# Editing a minibinder against an RNA 2',3'-cyclic phosphodiesterase

The target is the RNA 2',3'-cyclic phosphodiesterase from Edaphobacter.

Target sequence: MKMRLFVGIALDPALTDALKRLTASLRRAGDGLRWSSPESWHITLQFLGATDPQCYESLLARLSEIHRPPLAIHLGVPDVFERAGVFHIGVLPSQHLTALERHVVAATALCGIRPEDHPYHPHITLVRSKGHEGRRGLHALLEHLHSPHTLPSFTAHEFLLYQSLPTPTGSRYEIRARFPLSSPPAQ

Starting binder: RRRWTTEEIHELRYGLQLLRFAIEEIEEELERADGDDASELREILEFYYERYRELRRILRAALRR

Predicted structure:
Amino acid sequence: MKMRLFVGIALDPALTDALKRLTASLRRAGDGLRWSSPESWHITLQFLGATDPQCYESLLARLSEIHRPPLAIHLGVPDVFERAGVFHIGVLPSQHLTALERHVVAATALCGIRPEDHPYHPHITLVRSKGHEGRRGLHALLEHLHSPHTLPSFTAHEFLLYQSLPTPTGSRYEIRARFPLSSPPAQ
Amino acid sequence: RRRWTTEEIHELRYGLQLLRFAIEEIEEELERADGDDASELREILEFYYERYRELRRILRAALRR
């Protein structure tokens, strides 16, 4: 049986609470939008897709070999990726975040996961459109959230292997493994 | 037709990746859905398939230059 997997970074509680407040009044039943739950919010490092048990075991081994320091996460502005119908908060690129993503991609390539043919654009997905009507709803979100604001930064001390699981209310993300971010060994 | 920049082509590829992830999630949810839930998921999935095919056509045209 295949597992649908991705590698990512969880948000800390302060950022989660800030995003809850930012979005609190905007959700409406029947708005043509699929809202990600706060429990599912994350920063993707790499989408892996459907993965068989042998690849899963290889992923655990290869990802555990990554030794990178903790990294600061700084948030950018709300925006819409028009072509995919995704409302998101940008994550500011940094040398450490980019390096971690490259190490993850290199490790998963050894497991047979094909790298994407585009640059890494870190972000937090909050909402997707359900159809054409929902696309107008995404722009309405931008109008409500275009005010100046600063979202709290946090330090990530691990990256995670997630499994996407269907539930009656959408998809839930289960943490299959945690990989610490710490200083390299002295040797 | 204007020239597509490298960045614009990367945005098309990124859009396709985001749609593929969403499509695969909906396909798994649909396997366990029934009645009105299944009907709604099928409508969403058809919309995402349409968007995916459209972006693929645009990307293919952009690369043909």

Every structure and effect here is computed, not measured, with outcomes resting on how a prediction model rates the interface.

## Arg13Trp + Glu50Trp

Arg13Trp + Glu50Trp is predicted to bind far worse than the starting design, which remains the running best. Arg13, on the binder's first helix, lies against target His118 and forms a salt bridge with Asp117, while second-helix Glu50 only grazes target His132. Trading that bridge for a bulky neutral ring may be the problem, but the candidate cannot be placed reliably and neither edit is isolated.

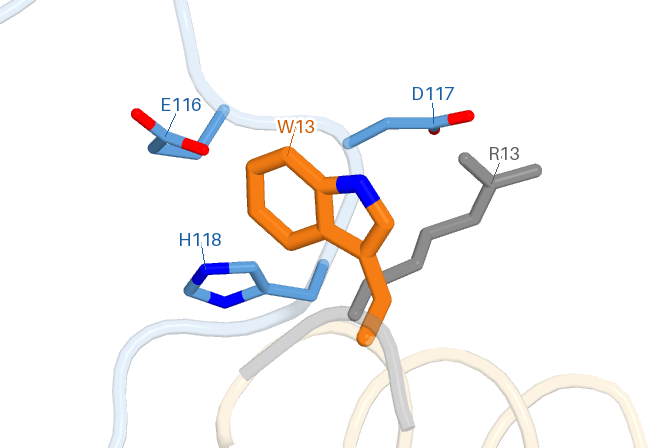
Arg13Trp laid onto the earlier pose, with the old side chain gray, the new one orange, and target Glu116, Asp117 and His118 blue. Here and below, any dashes link polar atoms that lie close in one sampled model; the discussion ignores those that don't recur across predictions.

## Arg13Lys + Arg32Val

Arg13Lys + Arg32Val brings a predicted gain, and both edits pass into the running best. Lysine stays positive, preserving the bridge to target Asp117 and the contact with His118. Further along the first helix, Val32 touches target Pro166 as arginine did and adds Thr167. A compact nonpolar group plausibly suits that surface, though either edit could be responsible.

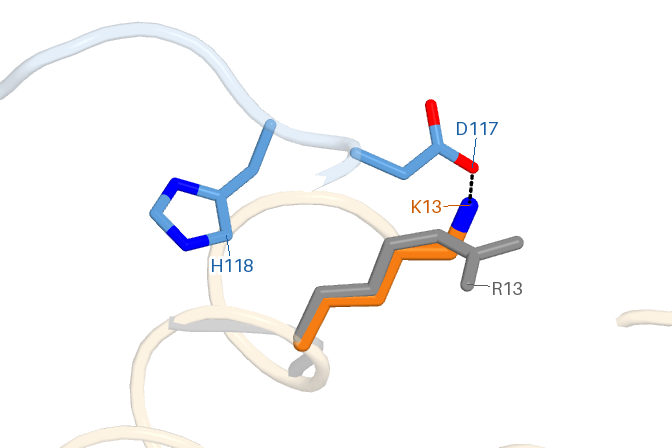
Arg13Lys beside target Asp117 and His118.

## Arg51Ser + Leu55Thr

Predicted affinity is about the same with Arg51Ser + Leu55Thr, so neither second-helix edit is kept. Binder Arg51 hydrogen-bonds to the backbone of target Arg83 but sits near the like-charged Arg135. Serine gives up that bond and forms one with Arg135, while Thr55 loses most of leucine's contact with Arg83. Relieved repulsion and lost packing may cancel.

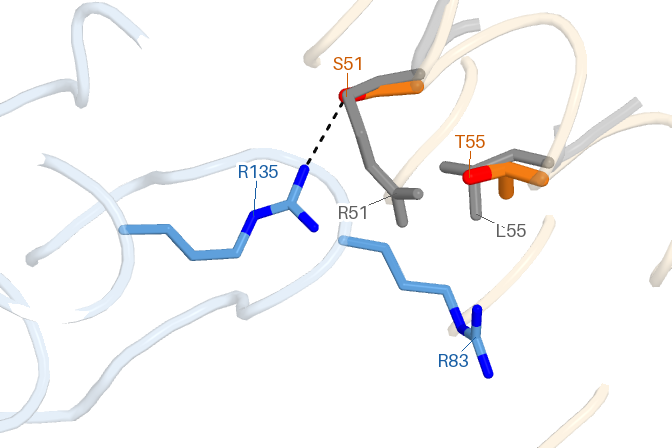
Arg51Ser + Leu55Thr with target Arg83 and Arg135.

## His10Tyr + Leu55Arg

His10Tyr + Leu55Arg underperforms the running best in silico and is dropped. On the first helix, Tyr10 keeps histidine's contacts with target His118 and Pro119 and adds Asp117; binder Ala33 also gains target Pro168. However, Arg55 puts a positive charge beside target Arg83, where leucine had packed. That repulsion is the likelier cause.

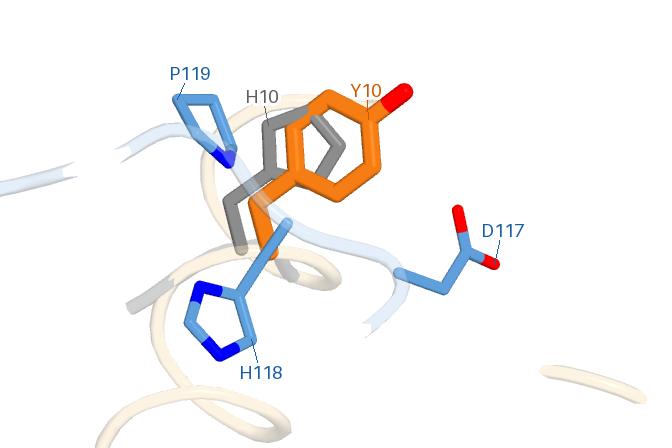
His10Tyr against target Asp117, His118 and Pro119.

## Tyr14Phe + Phe47Tyr

The Tyr14Phe + Phe47Tyr candidate is expected to be a stronger binder and becomes the running best. First-helix Phe14 still nestles among target Phe81, His118, His121 and His123, but lacks tyrosine's hydrogen bonds to His123 and the His121 backbone. Second-helix Tyr47 meets target Lys130, Gly131, His132 and Arg135, just as phenylalanine did. These contacts do not explain the gain, although they suggest that the ring at position 14 matters more than its hydroxyl.

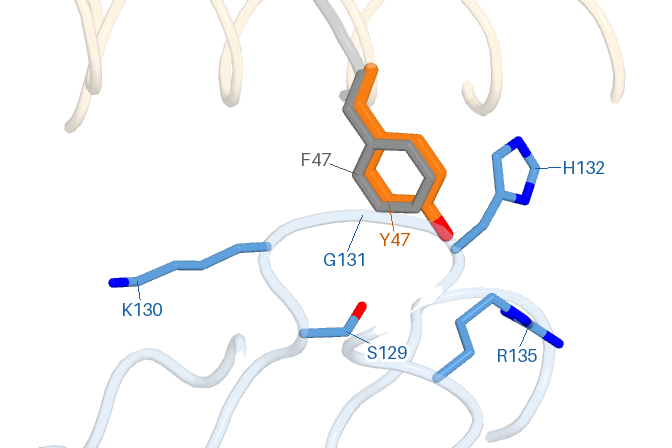
Binder Phe47Tyr beside target Ser129, Lys130, Gly131, His132 and Arg135.

## Ile26Leu + Asp34Arg

Ile26Leu + Asp34Arg makes little predicted difference and is set aside. At position 26 of the first helix, either isomer only brushes target Arg34. The binder's own position 34 lies in a loop and makes no lasting target contact with either charge, which may be why the reversal is tolerated.

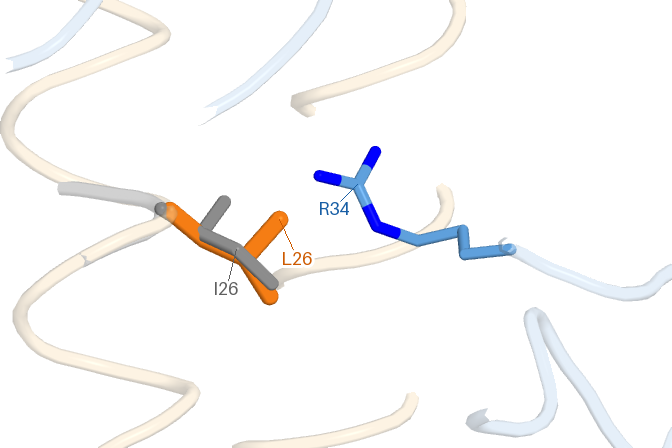
Ile26Leu near target Arg34.

## His10Tyr + Ile44Thr

His10Tyr + Ile44Thr is level with the running best in silico and is not adopted. Tyr10 again adds target Asp117. On the second helix, the smaller Thr44 keeps target Lys130 but loses Arg34, which binder Ile26 now touches. Since Tyr10 is tolerated here, Leu55Arg looks more likely to have caused the earlier loss.

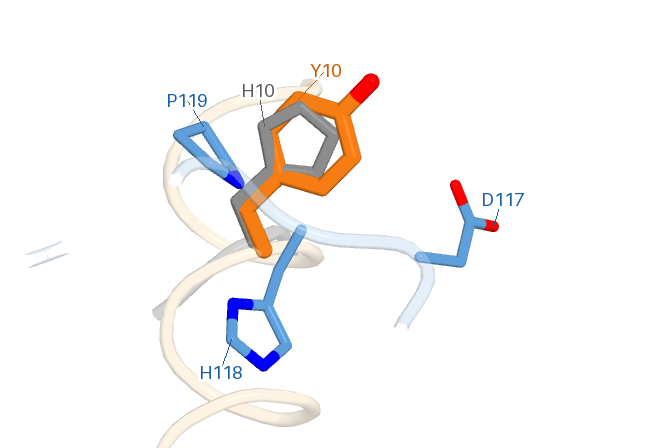
His10Tyr with target Asp117, His118 and Pro119.

## His10Leu + Glu28Trp

Predicted affinity is lower with His10Leu + Glu28Trp, and the running best stands. Leu10 retains the contacts with target His118 and Pro119. First-helix Trp28 still lies against target Arg4 and Pro166, but cannot form glutamate's salt bridge with Arg4. The missing charge pair is a reasonable explanation, although Leu10 could contribute.

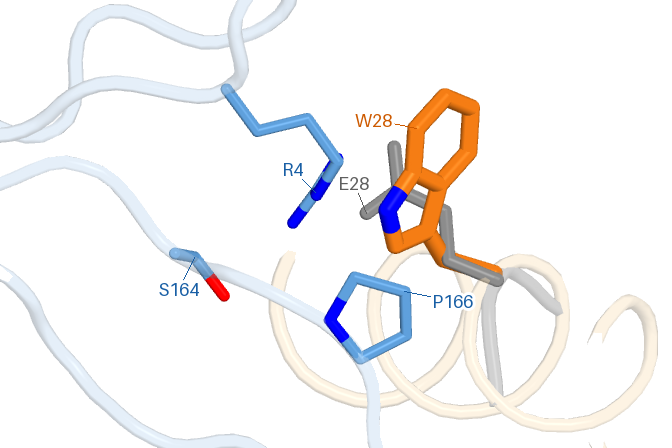
Glu28Trp near target Arg4, Ser164 and Pro166.

## Phe21Asn + Tyr48Trp

Phe21Asn + Tyr48Trp is predicted to bind about as well as the running best, which stays. In the middle of the first helix, Phe21 touches target Phe6 and Phe47, whereas asparagine reaches only Phe47. Second-helix Trp48 keeps tyrosine's hydrogen bond to the target's Ser129 backbone and adds packing against Arg34 and Arg128.

Elsewhere, binder Glu25 gains target Ser171, while binder Leu18 and Ile44 lose target Phe47 and Arg34, respectively. The edits could be offsetting each other, or each could matter little.

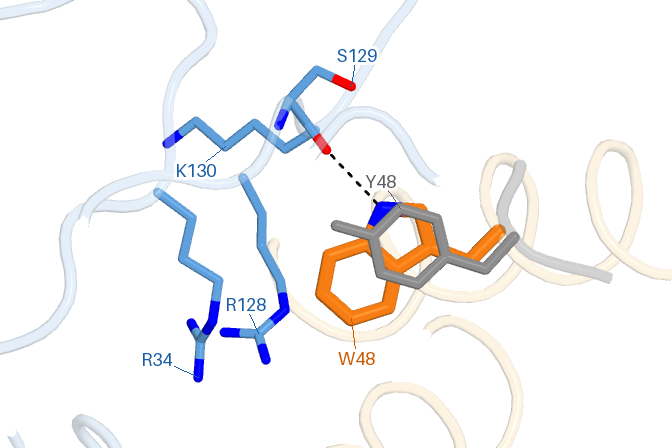
Tyr48Trp among target Arg34, Arg128, Ser129 and Lys130.

## Arg1Gly + Tyr48Trp

Arg1Gly + Tyr48Trp gives no clear predicted change and is not kept. Neither residue at the binder's N-terminus steadily engages the target. Trp48 repeats its added contacts, binder Ile44 again loses target Arg34, and binder Glu29 gains packing against target Ser171. The larger ring seems to redistribute contacts without net benefit, suggesting that Phe21Asn also costs little.

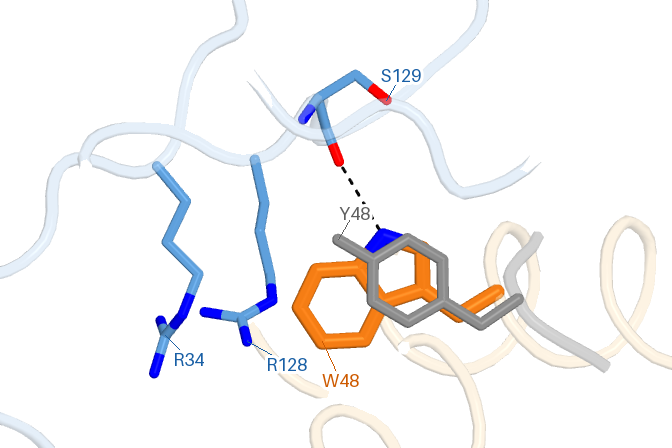
Tyr48Trp beside target Arg34, Arg128 and Ser129.

## Phe21Asn + Glu40Asp

With Phe21Asn + Glu40Asp, predicted affinity holds roughly steady, and the running best is unchanged. Asn21 again gives up target Phe6, and binder Leu18 loses target Phe47. On the second helix, the shorter Asp40 no longer makes glutamate's salt bridge with target Lys130. Neither that bridge nor the ring at position 21 appears essential.

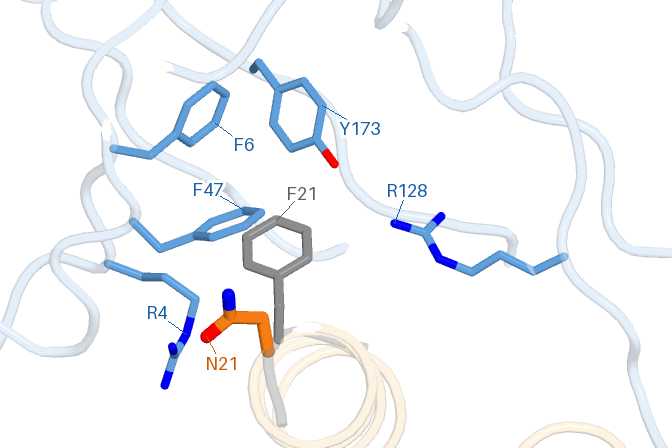
Phe21Asn with target Arg4, Phe6, Phe47, Arg128 and Tyr173.

## Phe21Arg + Glu40Asp

Phe21Arg + Glu40Asp produces a large predicted loss and is discarded. It differs from the previous candidate only at position 21, which singles out arginine. No trustworthy bound arrangement emerges, so the reason must be inferred: a long, positive side chain may fit poorly against target Phe6 and Phe47, with Arg4 and Arg128 nearby, where small, neutral asparagine is accommodated.

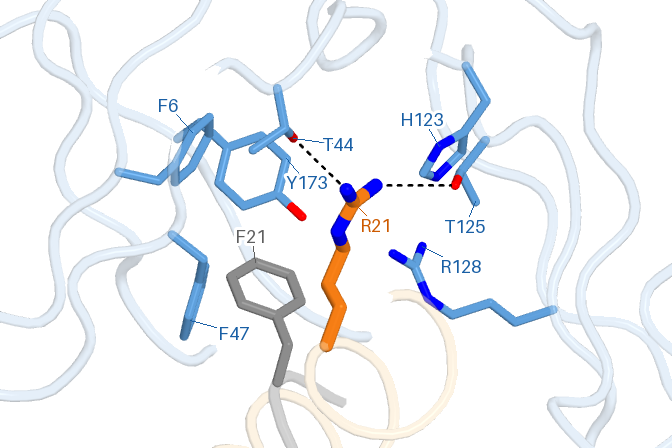
Phe21Arg shown with target residues including Phe6, Phe47, His123, Arg128 and Tyr173.

## His10Asn + Glu29Leu

His10Asn + Glu29Leu roughly matches the running best in silico and is not carried forward. Asn10 keeps target His118 and Pro119. First-helix Leu29 still rests against target Pro166 and Gly170, but loses glutamate's salt bridge with Arg34 and hydrogen bonds to Ser171. Binder Phe21 also loses target Phe6. Binder Glu25 picks up a hydrogen bond to Ser171, which may partly compensate.

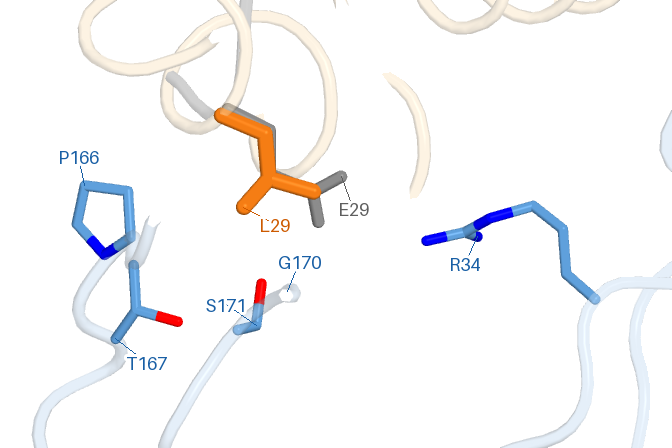
Glu29Leu near target Arg34, Pro166, Thr167, Gly170 and Ser171.

## Glu40Ala + Tyr47Lys

Glu40Ala + Tyr47Lys is expected to bind much like the running best and does not replace it. Ala40 loses the bridge to target Lys130, and Lys47 retains only Gly131 from the patch tyrosine covered. Binder Ile26 and Tyr48 gain contacts with target Arg34 and Lys130, respectively. These may compensate, or this stretch of the second helix may simply contribute little.

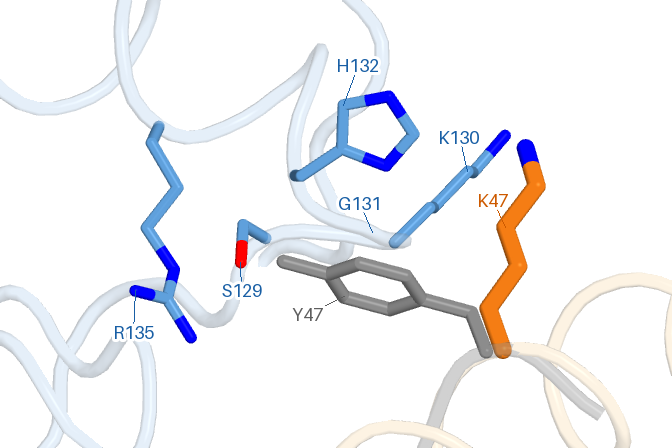
Tyr47Lys beside target Ser129, Lys130, Gly131, His132 and Arg135.

## Ala22Ser + Ile44Pro

Ala22Ser + Ile44Pro amounts to a predicted tie, and neither edit is kept. First-helix Ala22 scarcely reaches target Arg128, whereas serine hydrogen-bonds to it. Pro44 preserves isoleucine's contacts with target Arg34 and Lys130, while binder Ile26 gains Arg34 and binder Asp37 gains target Pro168. Proline tends to strain helices and might offset these additions, but the contacts alone do not explain the tie.

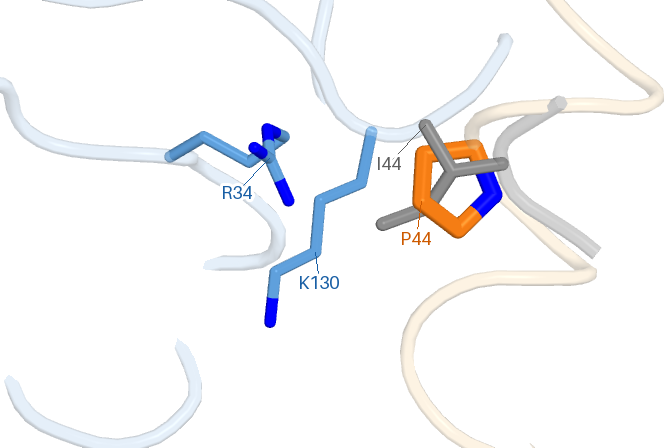
Ile44Pro against target Arg34 and Lys130.

## The final design

The overall best carries Arg13Lys + Tyr14Phe + Arg32Val + Phe47Tyr. It is predicted to bind far better than the start, and its interface is modelled with confidence.

Final binder: RRRWTTEEIHELKFGLQLLRFAIEEIEEELEVADGDDASELREILEYYYERYRELRRILRAALRR

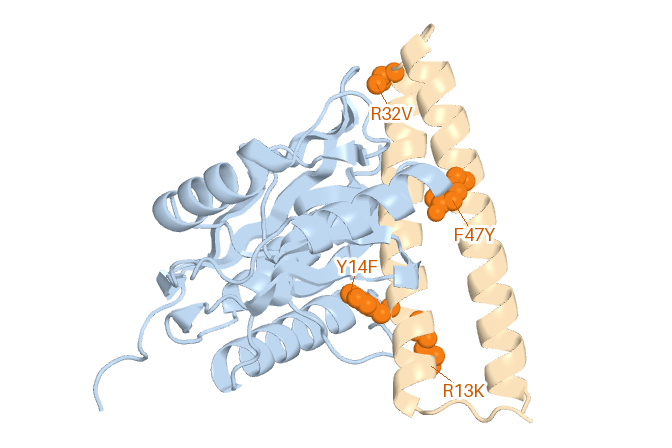
The final complex, with the target pale blue, the binder pale orange, and side chains that differ from the start as orange spheres.

## What this target wants from a binder

The predictions favor an interface carried mainly by the binder's first helix. Position 13 suits a positive side chain facing target Asp117, and position 28 appears to prefer an acid facing target Arg4. The best design also has phenylalanine at 14, among target Phe81 and the neighboring histidines, and compact valine at 32, against target Pro166 and Thr167. On the second helix it has tyrosine at 47. The retained edits arrive in pairs, so their individual shares are unknown. Binder Gln17, Leu18 and Glu25 add polar and nonpolar contacts whose importance is untested.

The predictions are more permissive at binder positions 10, 26, 29, 40, 44 and 48, where contacts can come and go with little net effect. They argue most clearly against arginine at 21, where phenylalanine or neutral asparagine is accepted. With less certainty, they favor avoiding tryptophan in place of the charges at 13 and 28, and keeping position 55 uncharged beside target Arg83.